The target is an anti-sigma factor antagonist from Thermodesulfobacteriota. The site in question is largely helical and mixes hydrophobic side chains with charged ones, with loops at its edges. The binder is a nanobody, and residues are numbered sequentially along each chain, not by an antibody convention.

The target sequence is MDITCTLSNNRALVGLSGRMDAVTAPAFEQHCESLITQGTTAVIADMSGLEYISSAGLRSILSSAKKLRTAGGNLSFCGMTGMVDEVFRVSGFFKMFRVFATKDEALAE

The starting nanobody is EVQLVESGGGLVQAGGSLRLFCAASGFTVSNNLVAWLRQAPGKRREWVALILDESTILYADSVKDRFTISRDNAKNTVSLQMNSLKPEDTAIYFCARGQEKRGILWGQGTQVTVSS

Computed backbone of the complex, before any changes:
């Protein structure tokens, strides 16, 4: 899984590509922890490049969201398609998180 | 042949309880996400509960503290204990699993009817 990050207006746009599973999910958690240490607590995960997410991936999202919330921020999502969109839907994540169709919509908040 | 089959639905009075079962064949429920969703007449299907593993369980606000999702690996089933049932809980209940390459695997559903 590849992670990119763009900082703008005290927010991080974190691009995810490939697969988020038990092997790769820790990298996302570590990246969010690093952002918190740097003082950035509003994170938008751009899911447009993510092709797969496992149960371990979902657990890592829940853990990272809790850490960001505790630090006074939040975690939101954009660009979700295919299997990952369906997994979020049946997992109840659309009821728990703000999800935007595009990164531009997420950044307009 | 991968399959989910729901059972345990029926008619119950308000305040009563039911236990639903989701039996899996062709795969094991361990290490798989399994969810319960429901569809009331004239409404969209809505999420009810999720089990990712024994320590990661989530519920919709509308059923929190009344419903309990659990997994029995020996029977290869996921169950939904539904207590303090209300007429608003009337729906077809589905279990579902995320599928890596084909989208979500759905069961056929089981009807729950709660009368006042």
């Amino acid at each position: 899984m590849d992670i990119t990050c763009t900082l703008s207006n005290n927010r991080a746009l974190v691009g995810l590509s490939g697969r988020m599973d038990a092997v790769t999910a820790p990298a996302f958690e570590q990246h969010c922890e690093s952002l918190i240490t740097q003082g950035t607590t509003a994170v938008i995960a751009d899911m447009s490049g993510l092709e797969y997410i496992s149960s371990a991936g979902l657990r890592s999202i829940l853990s990272s969201a809790k850490k960001l919330r505790t630090a006074g921020g939040n975690l939101s999502f954009c660009g979700m398609t295919g299997m990952v969109d369906e997994v979020f839907r049946v997992s109840g994540f659309f009821k728990m998180f703000r999800v935007f169709a595009t990164k531009d919509e997420a950044l307009a908040e | 042949e991968v399959q989910l089959v729901e059972s345990g639905g029926g008619l119950v009075q308000a305040g009563g309880s039911l236990r639903l079962f989701c039996a899996a064949s062709g795969f094991t429920v361990s290490n798989n996400l399994v969810a319960w969703l429901r569809q009331a007449p004239g409404k969209r299907r809505e999420w009810v509960a999720l089990i990712l593993d024994e320590s990661t369980i989530l519920y919709a606000d509308s059923v929190k503290d009344r419903f309990t999702i659990s997994r029995d690996n020996a029977k290869n089933t996921v169950s939904l204990q539904m207590n303090s049932l209300k007429p608003e809980d009337t729906a077809i209940y589905f279990c579902a699993r995320g599928q890596e390459k084909r989208g979500i695997l759905w069961g056929q559903g089981t009807q729950v009817t709660v009368s006042s």

One helical stretch of the target presents S55, L58, R59, L62, S63 and K66. A second region carries M83, E86, V87, V90 and S91, followed by G92, K95 and M96, while R19, Y52, I53 and S54 lie in loops. At the start, the nanobody's CDR2 meets the first stretch, where binder D53 forms a salt bridge with target R59. Its framework residues L37, W47 and W106 cover target V90 to G92.

All structures and all effects on binding described here are computed, not measured. Each variant is compared with the reference, the best design up to that point. Replacements always refer to the binder and come in pairs, so their individual effects can only be inferred.

With N31K+L50H, the modelled interaction gets weaker. In CDR1, K31 only grazes target S55. In CDR2, L50 rested against target S91, whereas H50 hydrogen-bonds to that residue's backbone, and binder L58 loses target L62. The new bond may not repay the cost of burying a polar ring. The starting design remains the reference.

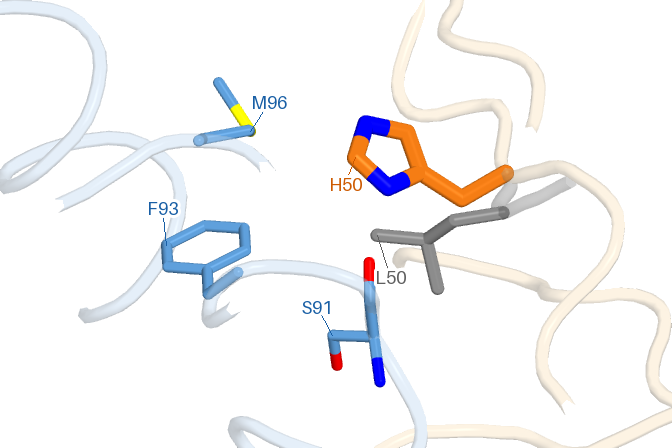
L50H is shown near target S91, F93 and M96, with the old side chain gray, the new one orange and target residues blue. Only one of the repeated predictions is pictured each time, with dashes for its possible hydrogen bonds; the description keeps to bonds found in a majority of the models.

L33M+K101D is predicted to be advantageous and becomes the reference. In CDR1, L33 made a backbone hydrogen bond to target S55; the flexible M33 lightly touches target S55, L58, V87, V90 and S91. In CDR3, K101 had no stable partner, while D101 just reaches target R19, a better match in charge. Binder A35 also settles on target V90, and binder W47 hydrogen-bonds to the backbone of target S91. The benefit may be spread over these small adjustments.

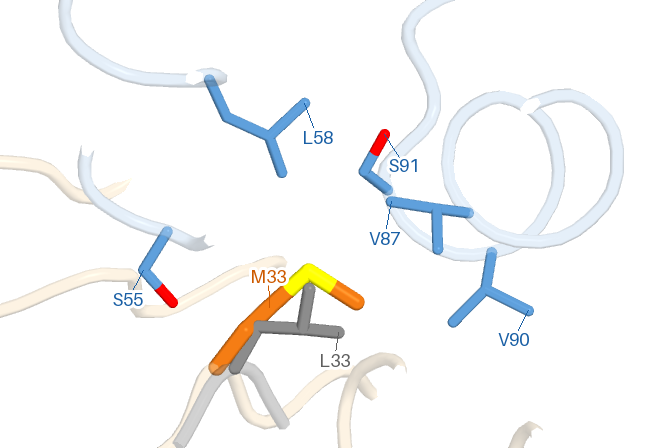
L33M is shown with target S55, L58, V87, V90 and S91.

The variant T56M+L58E, both in CDR2, is predicted to bind more tightly. T56 hardly reached target R59 and L62, but the longer M56 lies against both and against S63. E58 keeps the leucine's contact with target M96 and gives up L62. Binder M33 gains target L58, and W47 extends to target K95 and M96. Methionine plausibly takes over the covering of L62, leaving a polar residue near the target's lysines. Both replacements are carried forward.

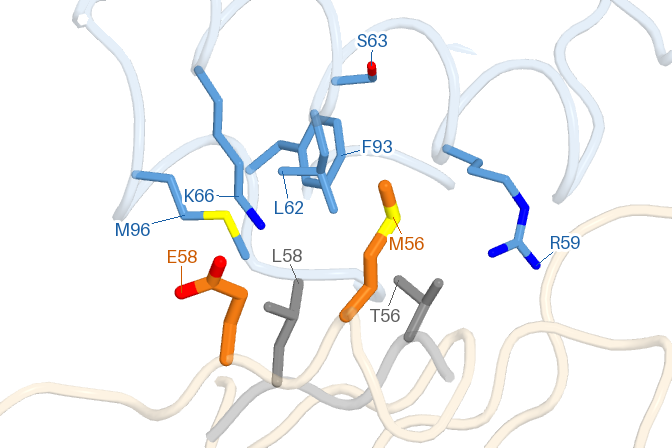
T56M and L58E are shown with target R59, L62, S63, K66 and M96.

E58L+Q99R is predicted to be very damaging. The restored leucine regains target L62. In CDR3, however, Q99 lay against target Y52, M83 and V87, and R99 retains only a faint touch on M83. Binder M33 also loses target L58 and S91, and W47 loses target M96. Either the lost acid or the poorly seated arginine could be responsible.

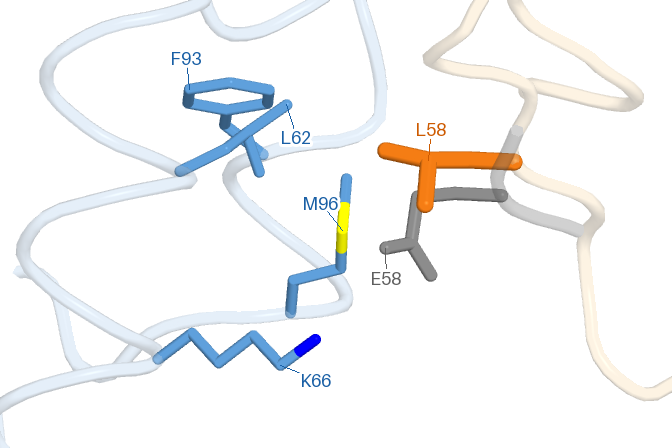
E58L is shown with target L62, K66, F93 and M96.

The modelled interaction also gets much weaker with L52F+E58G. In CDR2, F52 keeps the leucine's contacts with target S55, L58 and R59 and adds L62. G58, lacking a side chain, all but leaves target M96. Binder M33 and A35 lose target L58 and V90, respectively, and a new backbone hydrogen bond from binder E100 to target Y52 is evidently not enough to compensate.

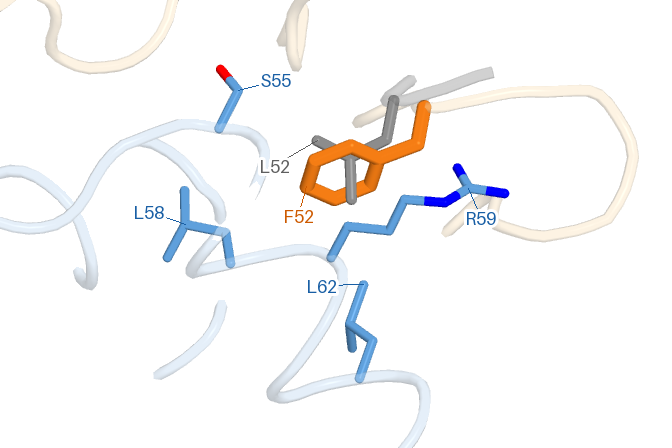
L52F is shown with target S55, L58, R59 and L62.

L52A+E58D is predicted to be very harmful. The complex can no longer be modelled with confidence, so the new contacts are unknown. Both replacements shorten side chains that reached the target, L52 at target S55, L58 and R59, and E58 at target M96. Keeping the negative charge at binder position 58 does not suffice in this pairing.

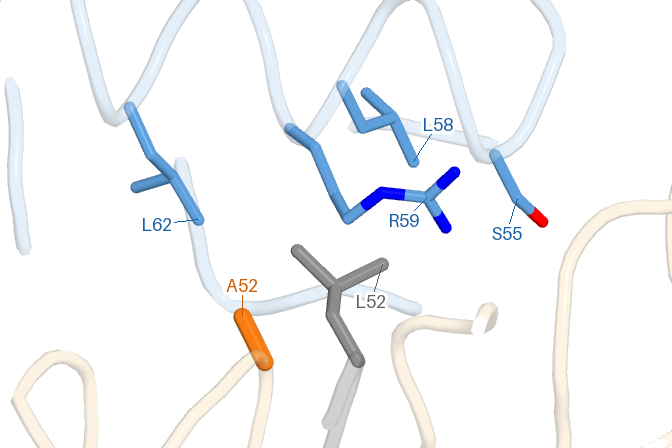
L52A is shown with target S55, L58, R59 and L62.

N32A+I104V is predicted to bind more weakly. Position 32 in CDR1 only brushes target S55 with either side chain. In CDR3, I104 covered target M83, E86, V87 and V90, and valine, one carbon smaller, no longer reaches M83. Binder M33 also loses target S91. Reduced hydrophobic coverage is a likely explanation.

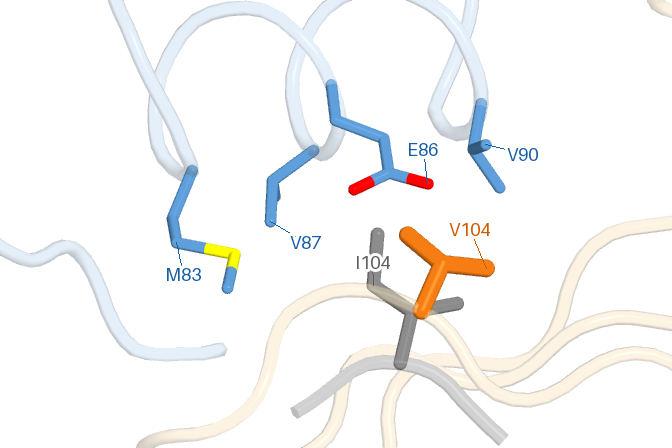
I104V is shown with target M83, E86, V87 and V90.

For E100Q+I104T, both in CDR3, the modelled interaction gets weaker. E100 scarcely met target Y52, whereas Q100 rests on it and hydrogen-bonds to the backbone of target I53. T104 hydrogen-bonds to target E86 and keeps V90, but lacks the isoleucine's contacts with M83 and V87. The added polar bonds seem a poor exchange for this nonpolar packing.

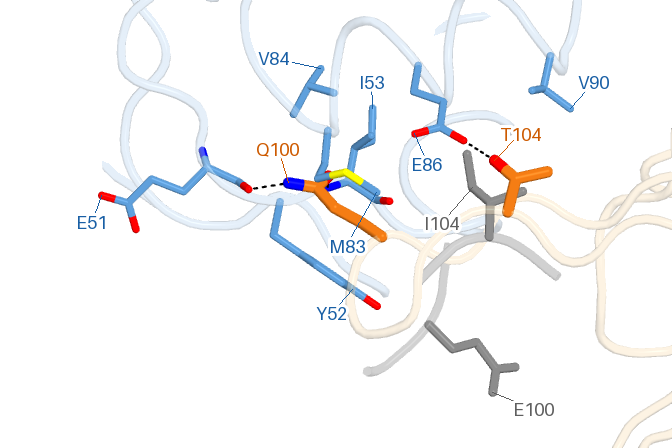
I104T and E100Q are shown with target Y52, I53, M83, E86 and V90.

A35P+A96P is predicted to be damaging. P35, in CDR1, still sits on target V90, while P96, at the base of CDR3, loses the alanine's light touch on it. Binder E100 gains a salt bridge with target R19, but I104 loses target V87. These shifts explain little; the prolines may strain the strands that support the binding face.

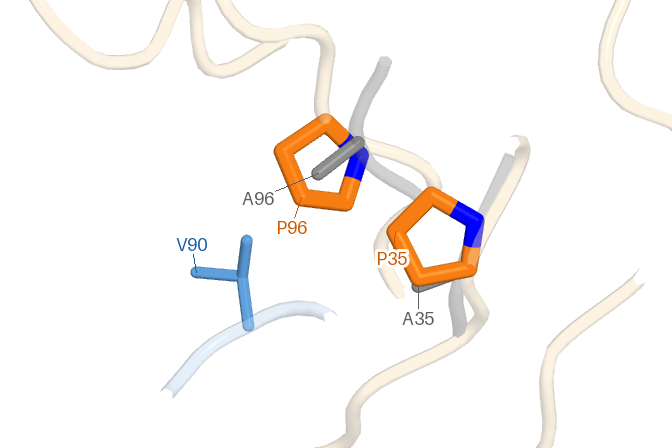
A35P and A96P are shown with target V90.

With A35R+E58P, predicted binding is far weaker, and no reliable arrangement of the complex emerges. A35 fitted against target V90, an unlikely place for a long, charged arginine. Proline removes the glutamate that lay on target M96 and restricts the backbone. Either could disrupt the interface.

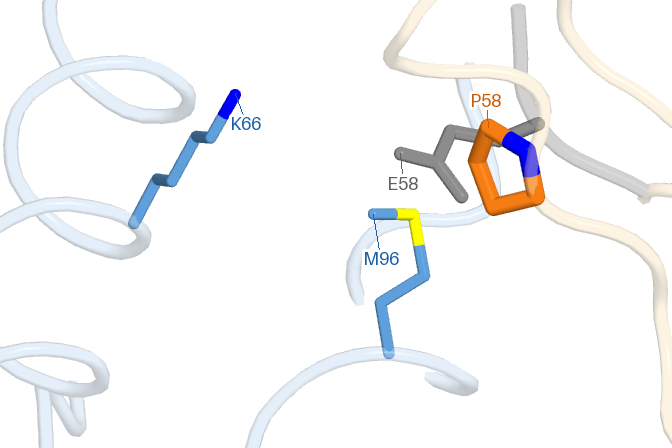
E58P is shown with target K66 and M96.

E58W+Q99W makes the modelled interaction much weaker. W58 contacts target L62 as well as M96. W99 trades the glutamine's packing for target S54, S55 and L58, with a backbone hydrogen bond to target Y52, and binder D101 pairs with target R19. However, binder M33 loses target S91 and its hydrogen bond to target S55, and binder L52 also leaves that serine. The large rings appear to displace established contacts.

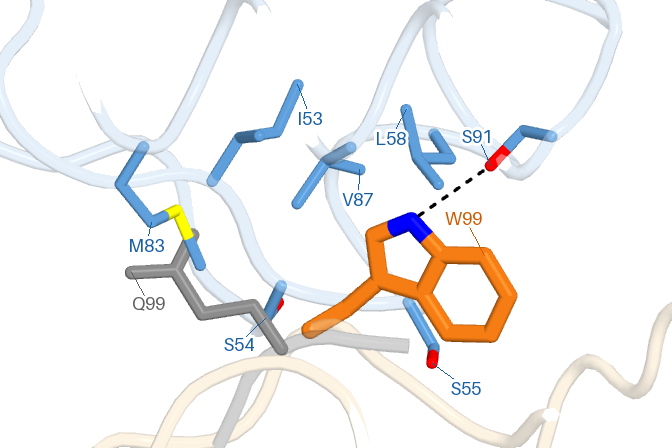
Q99W is shown with target S54, S55, L58, M83 and V87.

L52F+G98L is predicted to be helpful and becomes the reference. F52 covers target S55, L58 and R59, as the leucine did. In CDR3, G98 had no lasting contact, whereas L98 reaches target S54 and V87, plausibly filling an empty space. CDR2 also engages further: binder S55 hydrogen-bonds to target R59, M56 reaches target K66, and E58 forms a salt bridge with that lysine. Since F52 is accommodated here, the earlier loss with L52F+E58G may owe more to the glycine.

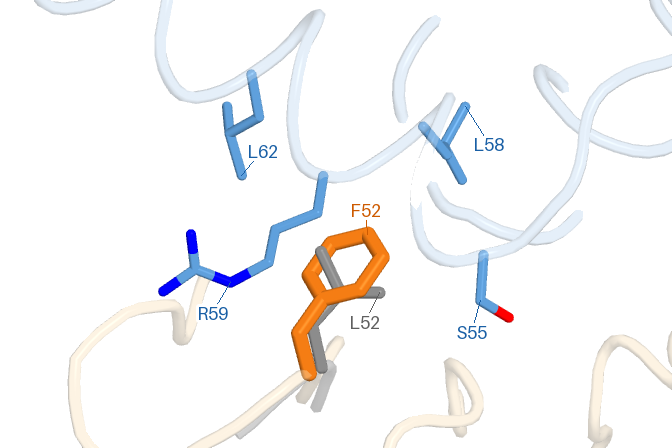
L52F is shown with target S55, L58, R59 and L62.

D53E+S55L, in CDR2, is predicted to bind far more weakly. E53 preserves the salt bridge with target R59, but L55 can only lean on the arginine where serine hydrogen-bonded to it. Binder M56 shifts from target R59 and S63 toward M96, and M33 loses its backbone hydrogen bond, although binder D61 pairs with target K95. Short polar side chains probably position the loop better around R59.

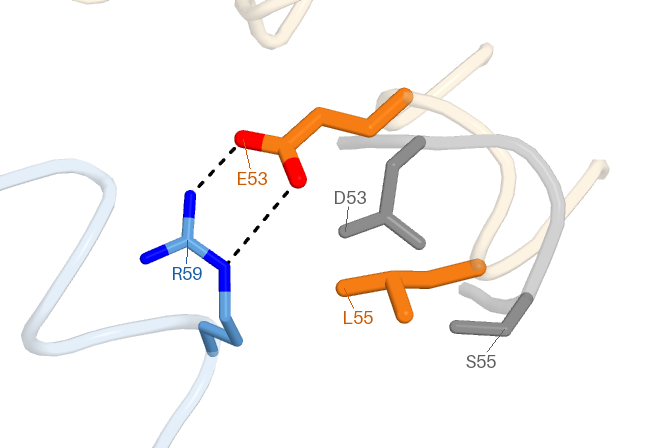
S55L and D53E are shown with target R59.

The CDR1 pair M33R+A35I is predicted to be severely damaging. M33 lay on target L58 and S91 and hydrogen-bonded through its backbone to target S55; R33 merely skims target S55 and A56. I35 adds target S91 to the alanine's V90 contact, but binder L50 loses S91 and I104 loses target V87. Charge and extra bulk both seem ill suited to this close, largely nonpolar region.

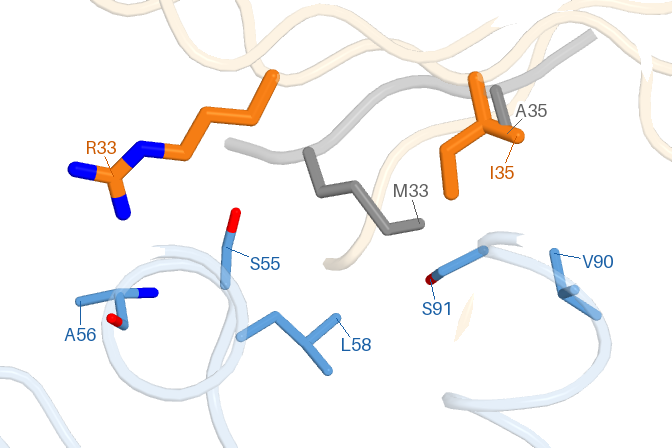
M33R and A35I are shown with target S55, A56, L58, V90 and S91.

With M56W+G103I, the modelled interaction weakens sharply. W56 keeps the methionine's contacts with target R59, L62 and S63 but not K66. The bonds from binder E58 to target K66 and from binder S55 to target R59 disappear. Position 103 in CDR3 has no stable contact before or after, but neighbouring R102 now lies on target Y52 and M83, close to the like charge of R19. Both loops may be pushed out of place.

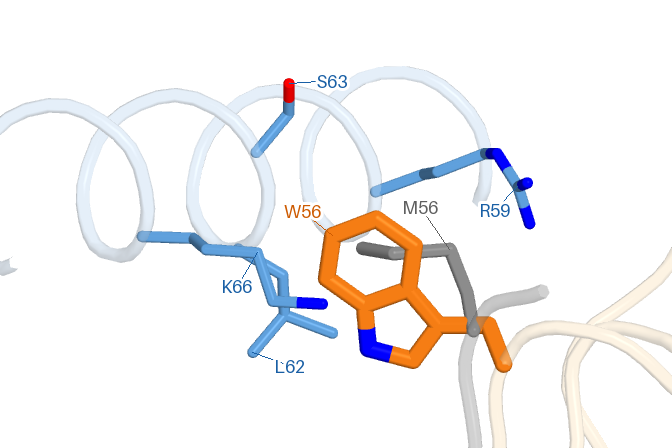
M56W is shown with target R59, L62, S63 and K66.

F52Y+I104P is predicted to be highly harmful. Binder Y52 keeps target S55 and R59 but exchanges L58 for A56, perhaps because its hydroxyl disfavors the hydrophobic surface. P104 retains target E86 and V90 and loses V87. Binder L98 gains target L58 and V90, but binder S55 loses its hydrogen bond to target R59, and M56 loses target K66.

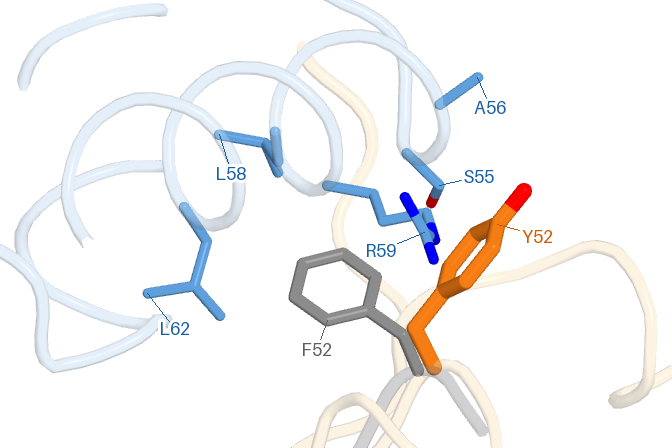
F52Y is shown with target S55, A56, L58, R59 and L62.

A35D+I104V is predicted to bind much more weakly. D35 makes only glancing contact with target V90 and S91, where alanine sat firmly on V90. V104 keeps V90 but loses target E86 and V87. Binder M33 loses its backbone hydrogen bond, and L50 loses target S91. The penalty exceeds that of N32A+I104V, which suggests a cost for placing a carboxylate beside V90, although the references differ.

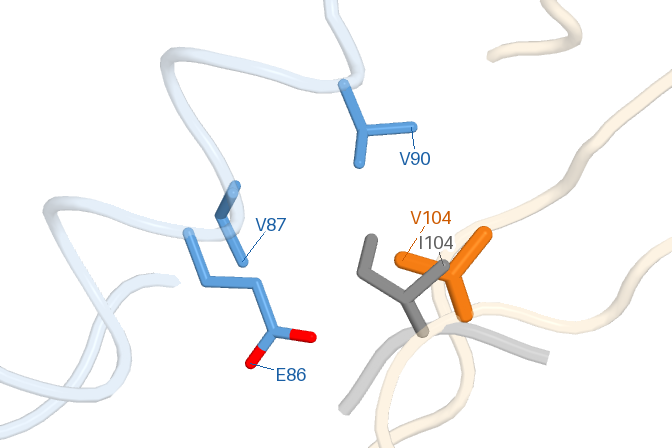
I104V is shown with target E86, V87 and V90.

The best design overall carries L33M+L52F+T56M+L58E+G98L+K101D. It is predicted to bind far more tightly than the starting nanobody, and its interface is modelled with confidence.

Its sequence is EVQLVESGGGLVQAGGSLRLFCAASGFTVSNNMVAWLRQAPGKRREWVALIFDESMIEYADSVKDRFTISRDNAKNTVSLQMNSLKPEDTAIYFCARLQEDRGILWGQGTQVTVSS

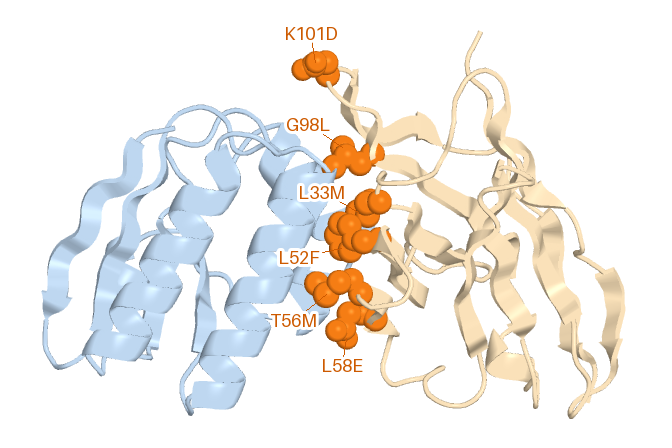
The final complex is shown with the target pale blue, the binder pale orange and the side chains that differ from the start as orange spheres.

The predictions favor close hydrophobic coverage of target L58, V87, V90 and S91. On the binder, this means methionine at 33, a small alanine at 35, leucine at 50 and 98, phenylalanine at 52 and isoleucine at 104, supported by framework L37, W47 and W106. A flexible methionine at binder position 56 spans the target helix from R59 to K66.

Around this core, the predictions favor acids facing the target's basic residues: binder D53, helped by binder S55, at target R59; E58 at target K66; and D101 at target R19. Every variant that replaced E58 was predicted to bind far more weakly, though each carried a second replacement. With the same caveat, the predictions disfavor charge at binder positions 33 and 35, proline in the binding face, anything smaller or more polar at 104, and tryptophan at 56, 58 or 99. A new hydrogen bond or salt bridge is not expected to help when established packing is given up to make it.